Designing a nanobody against a DUF2442 domain-containing protein

The target is a DUF2442 domain-containing protein from Gammaproteobacteria, and the sequence used here may represent a single domain of it.

Target sequence: MKLVDFKHQQNYLFSLTFENGECKVVDLQHLLEKHLDVADLSSARLDKDWGCLEFKDGMVDIEPKTLYRYANKETNQLPATASSHPIVVSQTAR

Starting nanobody: EVQLVESGGGLVQAGESLRLSCAASGSGIRVDWMGWYRQPPGKQREGVAAIDSGGRLEYAESVKGRFAISKANAKNTVYLQMNSLRPEDTAVYYCKVESGEIGYWGQGTQVTVSS

Computed backbone of the complex, before any changes:
Amino acid sequence: MKLVDFKHQQNYLFSLTFENGECKVVDLQHLLEKHLDVADLSSARLDKDWGCLEFKDGMVDIEPKTLYRYANKETNQLPATASSHPIVVSQTAR
Amino acid sequence: EVQLVESGGGLVQAGESLRLSCAASGSGIRVDWMGWYRQPPGKQREGVAAIDSGGRLEYAESVKGRFAISKANAKNTVYLQMNSLRPEDTAVYYCKVESGEIGYWGQGTQVTVSS
Repeated sequence: MKLVDFKHQQNYLFSLTFENGECKVVDLQHLLEKHLDVADLSSARLDKDWGCLEFKDGMVDIEPKTLYRYANKETNQLPATASSHPIVVSQTAR
Repeated sequence: EVQLVESGGGLVQAGESLRLSCAASGSGIRVDWMGWYRQPPGKQREGVAAIDSGGRLEYAESVKGRFAISKANAKNTVYLQMNSLRPEDTAVYYCKVESGEIGYWGQGTQVTVSS
């Protein structure tokens, strides 16, 4: 599920629009606060080929499936021992 | 401030080997997995190899048996040993580290394999 548009509203709040037409305002603080300061969030941009949200000129990114899970709120809570998805070698466009 | 620096790229002839390194500098982050991607000329970036914190490995089919990913936890460094290189392995190779569902990318190192 690719991200097709976004708007940074304030602090860690983002309006996220996905390719299925859903548009949701999502608080990404839990996901981002240990990695990015609020000041870094002005660097947000969309990679239209991958459908990911990027920061710091593409040096930091979030995959669209992670964004979609956070937009569906009940899946926003991470395990206490924060673990990533199974390893998947991406073949999507840059 | 986390930075990933790739090194070890260069120009080699087909059949030769290269070893790429990716060192995380200034990092204090937990590394959940590390991997290598590549972007061949005029093509889209594609995954090459990955290793997770438990040592599970994953390779693209096109590199199995020729490339080996490994890590040195004490140095916060991941390696890609590339053997039996072919001209189609020519690409910019990127290191990626994932921590807490956040991806960190290096700037890339060029690998060119001439026939």

The site includes a target strand running from M59 to I62, helix residues L31, T66 and R69, and loop residues H35, W50 and E63. The starting nanobody meets it mainly through its third binding loop, CDR3, and nearby framework residues, and also touches S84 and I87 in the target's C-terminal tail. Numbering is sequential along each chain and follows no antibody scheme.

The structures are computed, and every effect on binding comes from calculation rather than experiment. Each variant makes one swap in the running best, which at first is the starting nanobody.

Problem: Binder D32, in CDR1, has no stable contact with the target. What does D32F do?

Solution: Computed binding goes down, and aspartate stays. The phenylalanine only grazes target S84. Binder R45 trades its packing against target W50 for a backbone hydrogen bond to target R94, while binder E98 and W105 lose some packing. The ring probably finds too little surface to bury itself against.

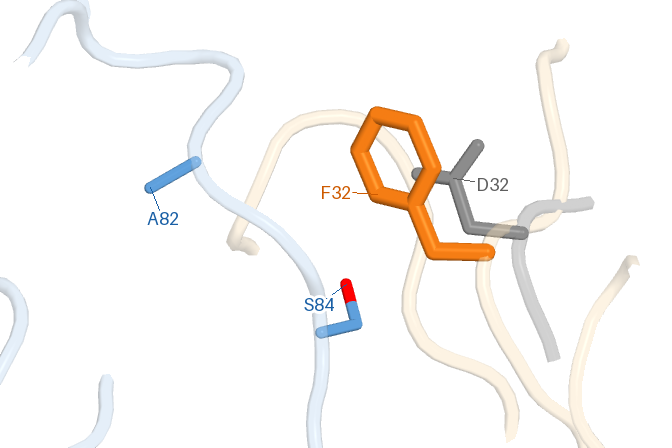
D32F near target A82 and S84, with the old side chain in gray, the new one in orange and target residues in blue. Throughout, dashed lines are the polar contacts of just the one model drawn; the text counts only contacts that most of the models share.

Problem: In CDR2, binder E58 rests against target I87. What happens when E58Q removes its charge?

Solution: Computed binding holds about level, so the swap is not kept. Glutamine hydrogen-bonds to the backbone of target V88 in place of the old packing, and binder E98 loses hold of target S84. These changes may offset one another.

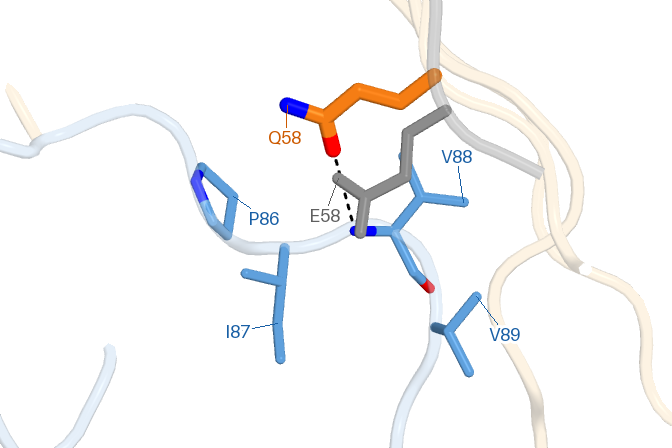
E58Q beside target P86, I87, V88 and V89.

Problem: Binder I102, in CDR3, nestles among target L31, H35 and I62. How does the swap to its isomer, I102L, fare?

Solution: Computed binding goes down sharply, and isoleucine remains. Leucine touches the same residues and adds target L32 and V60, while binder E98 stops packing against target S84. The contacts do not explain so large a drop. Isoleucine's branch near the backbone may better suit the local shape or an extended chain.

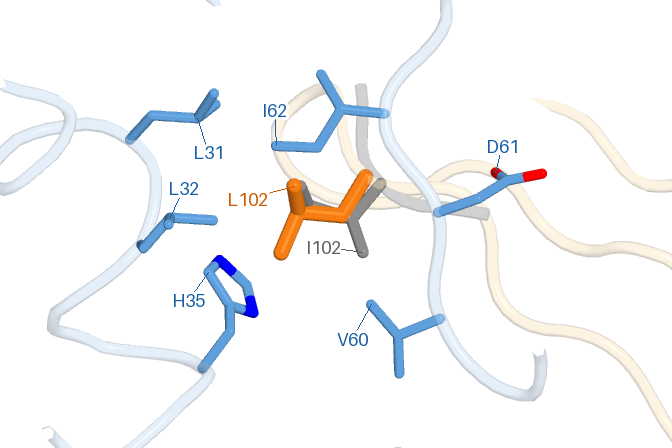
I102L among target L31, L32, H35, V60, D61 and I62.

Problem: Binder R30, in CDR1, makes no lasting target contact. What follows from reversing its charge with R30D?

Solution: There is little change in computed binding, and the running best stands. Aspartate is also out of contact, which probably explains the indifference. Binder Y37 comes off target W50, and binder E98 off target S84, at no evident cost.

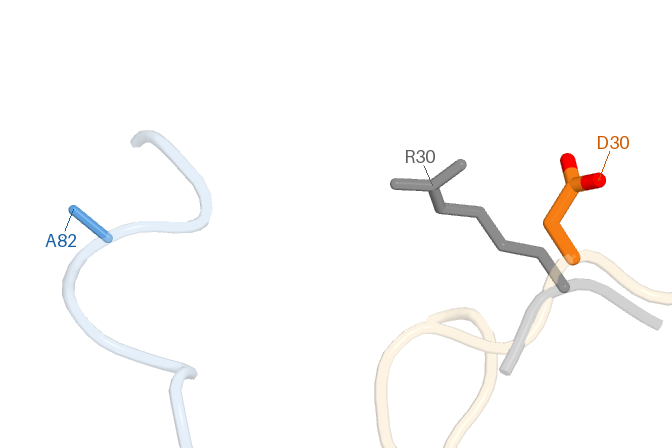
R30D shown with target A82.

Problem: Binder G103, in CDR3, forms a backbone-to-backbone hydrogen bond with target D61. What does adding a methyl group through G103A do?

Solution: It sends computed binding far down and is discarded. The backbone bond survives and binder E101 gains packing against target L31, while binder Y37 and E98 lose their contacts with target W50 and S84. A methyl group may be awkward beside the acidic target D61, taking up room without offering a polar partner.

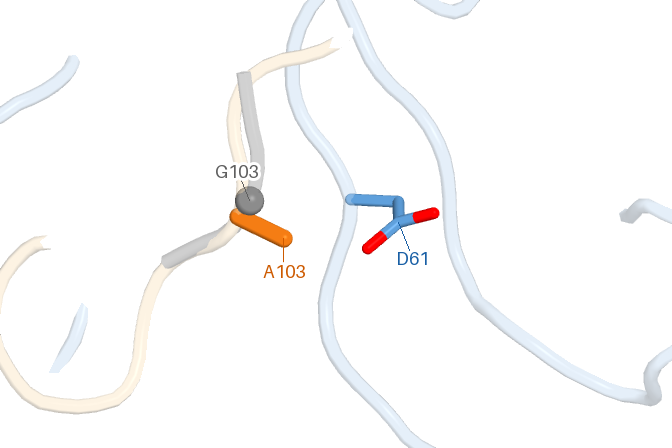
G103A next to target D61.

Problem: Binder Y104, in CDR3, hydrogen-bonds to target H35 and lies against both that residue and target V60. What comes of Y104T?

Solution: Computed binding goes down steeply, so tyrosine stays. Threonine merely brushes target M59 and seems too short to replace the ring. Contacts with target W50 and S84 are also lost. New links from binder Q44 to target D49 and from binder K96 to target D61 do not compensate.

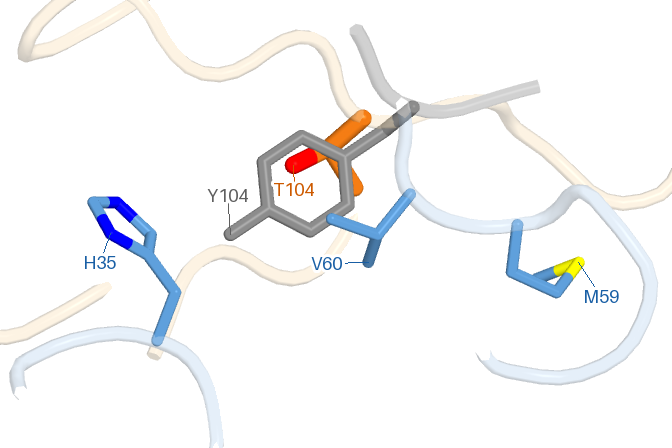
Y104T with target H35, M59 and V60.

Problem: Binder A50, in CDR2, lightly touches target I87. What is the effect of trimming it with A50G?

Solution: Computed binding is essentially unchanged, and alanine is retained. Glycine has no regular target contact, and binder E98 again parts from target S84. Neither of these contacts with the tail appears to contribute much.

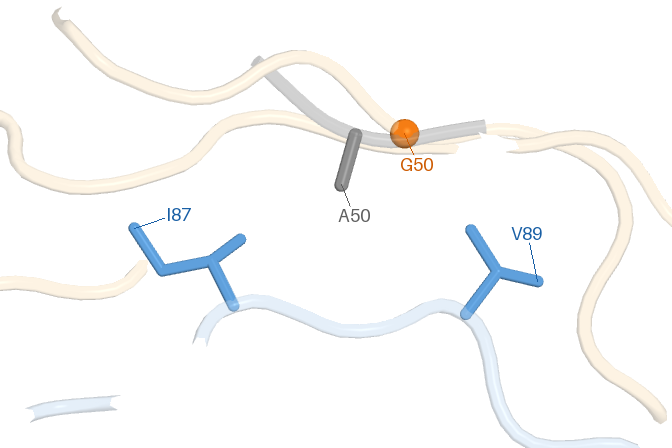
A50G near target I87 and V89.

Problem: Binder G103 still meets target D61 through its backbone alone. How does G103N compare?

Solution: Computed binding goes up, and this variant becomes the running best. Asparagine keeps the backbone bond, adds another hydrogen bond to target D61 and packs against it. The nanobody shifts on the target, with binder E101 reaching target L31 and binder E98 leaving target S84. Those peripheral changes also came with alanine, so the likely advantage is an amide that can donate a hydrogen bond to the aspartate.

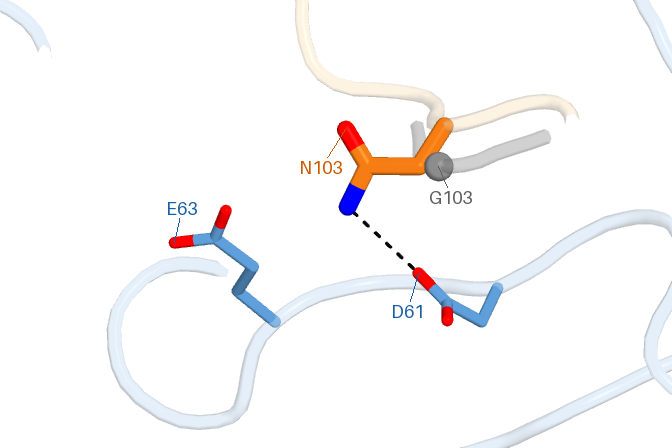
G103N beside target D61 and E63.

Problem: In the running best, which now carries N103, binder W33 in CDR1 only skims target H85. What does W33E bring?

Solution: Up goes computed binding, and W33E is carried forward with G103N. Glutamate makes no persistent target contact, so the cause is probably indirect. Binder K96 loses its salt bridge to target E63, but binder E98 also moves clear of that like charge. Reduced repulsion, or removal of a bulky and little-used ring, may account for the gain.

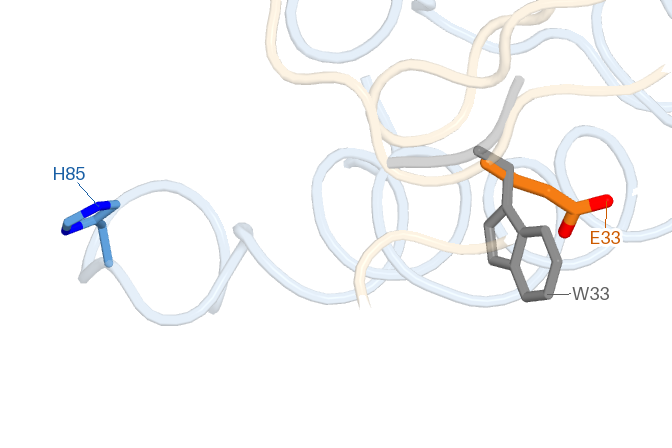
W33E shown with target H85.

Problem: Binder G100, in CDR3, has no settled contact with the target. What happens with G100E?

Solution: Computed binding goes up, so G100E joins G103N and W33E in the running best. The glutamate forms a salt bridge with target K34. This pairing of opposite charges seems to outweigh what neighboring binder E101 gives up, namely packing against target L31 and a hydrogen bond to target Y70.

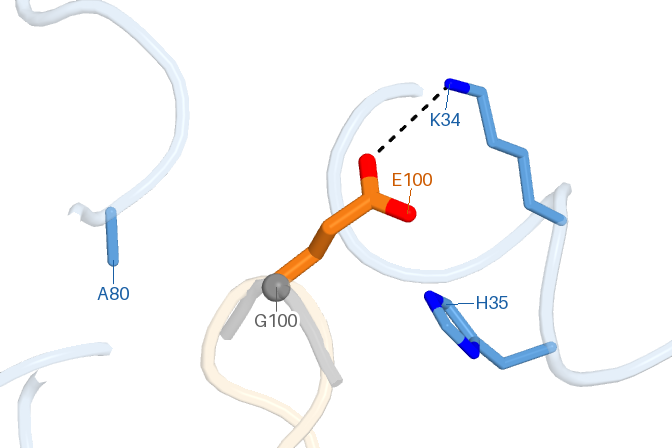
G100E with target K34, H35 and A80, the old binder laid onto the new pose.

Problem: Binder A50 is by now out of contact with the target. What does the larger side chain of A50V change?

Solution: Computed binding stays about where it was, and the swap is left behind. Valine does not engage the target either. Together with the glycine result, this suggests that modest size changes here matter little.

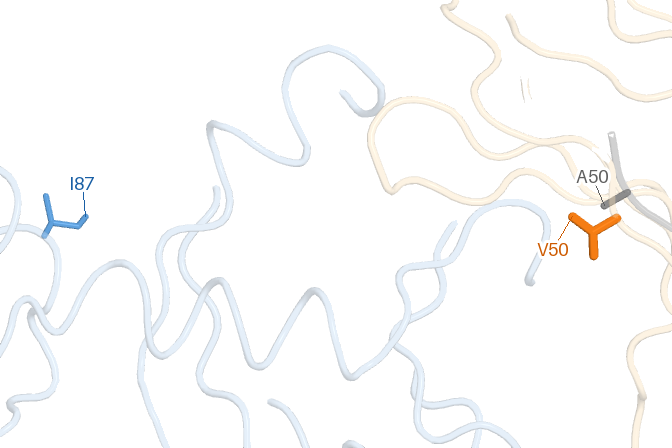
A50V shown with target I87.

Problem: Binder D32 still has no stable partner on the target. How does D32L fare in this running best?

Solution: The swap takes computed binding down and is dropped. Leucine finds no partner of its own. Binder E1 loses a salt bridge to target K56, although binder N103 gains a hydrogen bond to target E63 and binder W105 settles against target H85. As with phenylalanine, a hydrophobic group may be a poor trade for aspartate here.

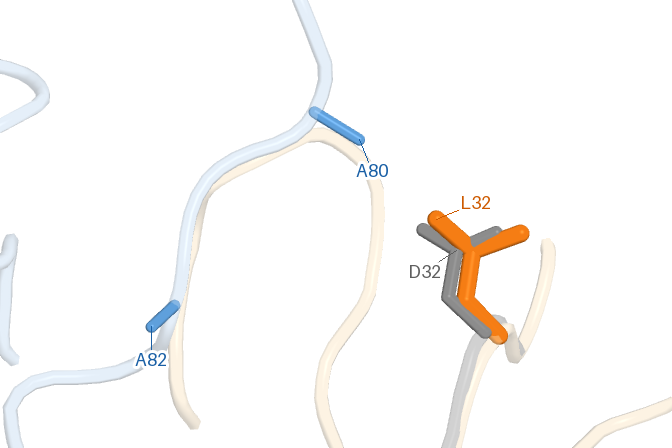
D32L shown with target A80 and A82.

Problem: Binder E98, in CDR3, no longer makes any consistent target contact. What results from E98L?

Solution: Computed binding hardly moves, and glutamate stays. Leucine is likewise unengaged. Hydrogen bonds appear from binder E101 to target Y70 and from binder N103 to target E63, without a clear benefit. Position 98 seems peripheral in this pose.

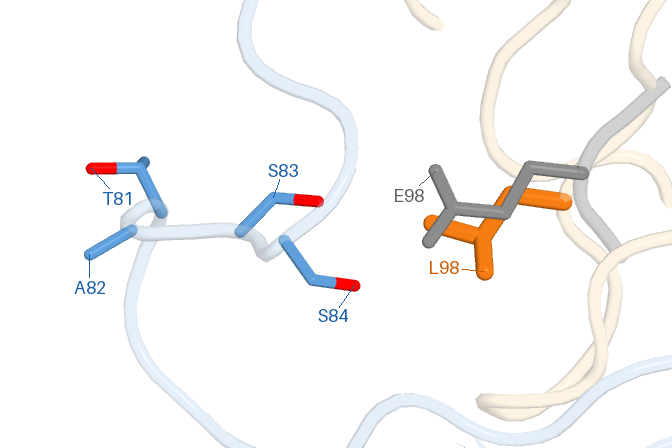
E98L with target T81, A82, S83 and S84.

Problem: Binder Y104 retains its hydrogen bond to target H35 and its packing against target H35 and V60. What does the flexible, hydrophobic side chain of Y104M do?

Solution: Computed binding goes down, leaving tyrosine in place. Methionine makes only glancing contact with target H35, M59 and V60, and the hydrogen bond is gone. Gains elsewhere, at target D49, H85 and I87, fall short. Hydrophobicity alone apparently cannot replace a flat ring bearing a hydroxyl.

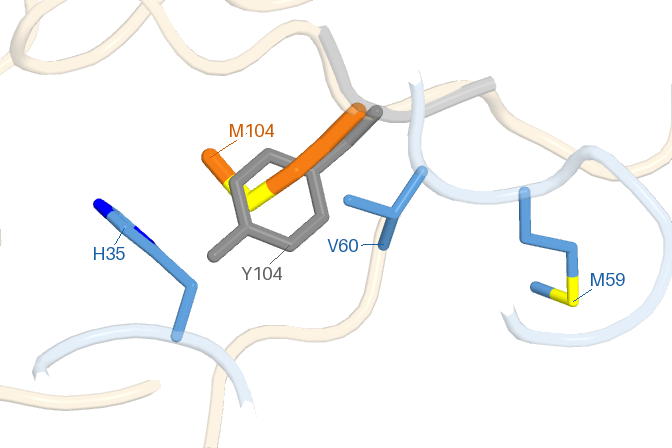
Y104M beside target H35, M59 and V60.

Problem: Binder D32 remains without a target contact. What is the effect of the beta-branched swap D32I?

Solution: Computed binding goes down, and aspartate is kept. Isoleucine stays off the target, and the salt bridge from binder E100 to target K34 disappears, despite gains at target E63 and W50. All three hydrophobic swaps here lose ground with different contact changes, hinting that aspartate helps indirectly, perhaps through loop shape or overall charge.

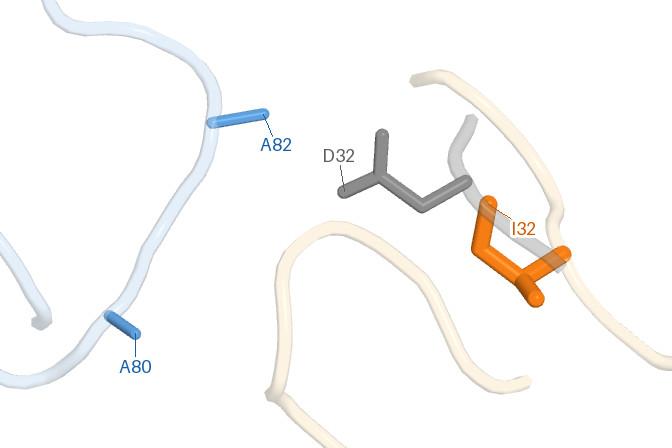
D32I shown with target A80 and A82.

Problem: Binder S99, in CDR3, just brushes target H35. What happens when S99W puts a large ring there?

Solution: Computed binding goes down, so the running best is unchanged. Tryptophan does lie against target H35, and hydrogen bonds form from binder Q44 to target D49 and from binder N103 to target E63. The contacts leave the decline unexplained, though the extra bulk could strain the loop.

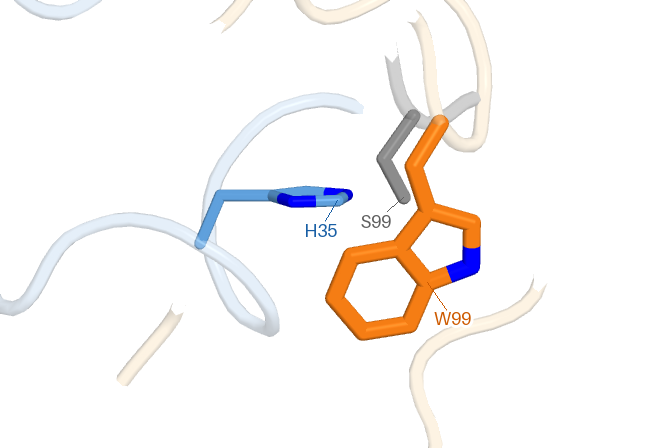
S99W next to target H35.

Problem: Binder Y104 sits against target H35 and V60, hydrogen-bonded to the histidine. How does the long, positively charged side chain of Y104R compare?

Solution: Computed binding goes down by a wide margin, and the swap is rejected. Arginine hydrogen-bonds to the backbone of target H35 but loses the ring's packing. Added contacts at target E63, H85 and I87 do not rescue it. Threonine, methionine and arginine all give up that packing, which points to it as tyrosine's key contribution.

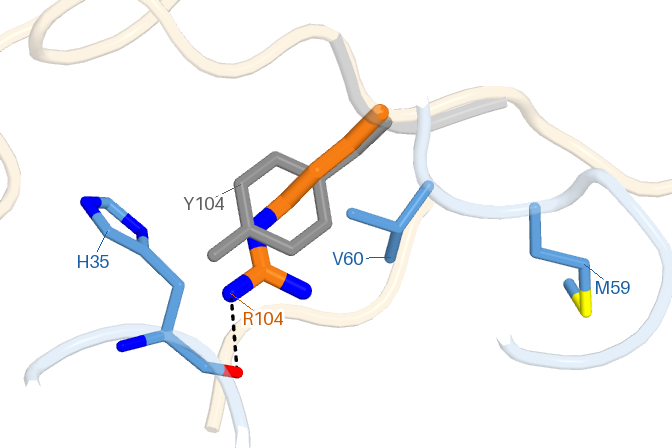
Y104R with target H35, M59 and V60.

Problem: Binder S99 has only its faint contact with target H35. What does removing the side chain through S99G do?

Solution: Computed binding goes down heavily, and serine stays. Glycine makes no stable contact. Binder E100 loses its salt bridge to target K34, binder E101 moves from target T66 to target L31 and Y70, and binder E98 approaches the like-charged target E63. Since tryptophan also does worse, serine may help set the loop's shape, being less flexible than glycine without adding much bulk.

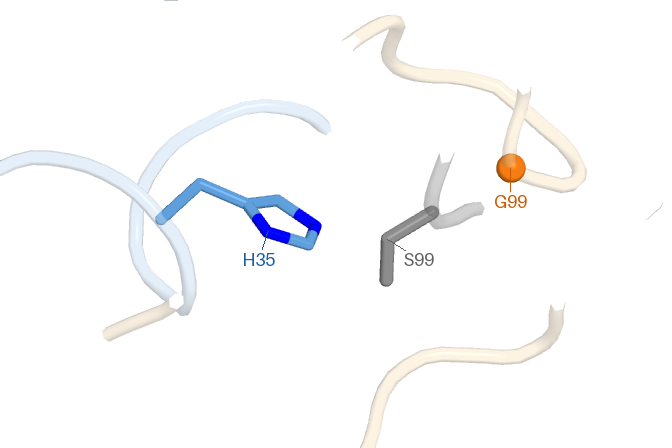
S99G shown with target H35.

The overall best design carries W33E, G100E and G103N. Its computed binding is far above that of the starting nanobody, and its interface is predicted with confidence.

Final nanobody: EVQLVESGGGLVQAGESLRLSCAASGSGIRVDEMGWYRQPPGKQREGVAAIDSGGRLEYAESVKGRFAISKANAKNTVYLQMNSLRPEDTAVYYCKVESEEINYWGQGTQVTVSS

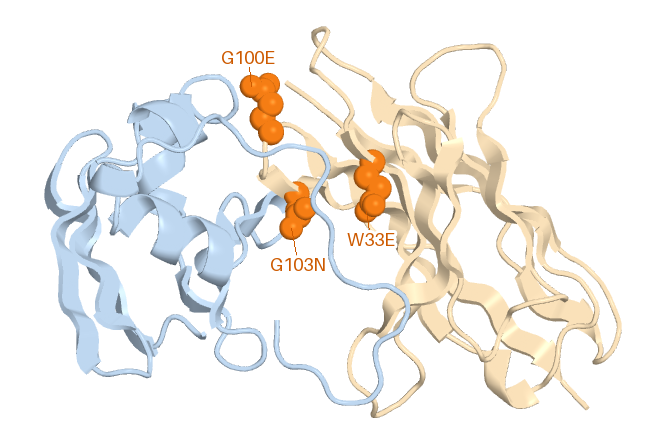
The whole final complex, with the target in pale blue, the binder in pale orange and the side chains changed by W33E, G100E and G103N as orange spheres.

The predictions favor a binder whose CDR3 and adjoining framework run along the target's M59 to I62 strand, with backbone hydrogen bonds from binder N103 to target D61 and from binder W105 to target M59. Both binder side chains also hydrogen-bond to target D61, and asparagine is preferred over glycine or alanine at 103. The modelled packing calls for isoleucine at binder 102, against target L31, H35 and I62, and tyrosine at binder 104, against target H35 and V60.

Around this core, the favored design sets acidic side chains opposite basic ones: binder E100 with target K34, binder E101 with target R69, and binder E1 with target K56. Only the first of these pairs is tested by a swap. Behind the interface, the predictions prefer serine at binder 99, aspartate at 32 and glutamate over tryptophan at 33, and are largely indifferent to the swaps tried at 30, 50, 58 and 98. They argue against hydrophobic residues at binder 32, glycine or tryptophan at 99, leucine at 102, alanine at 103 and loss of the ring at 104, even when such a swap adds contacts elsewhere.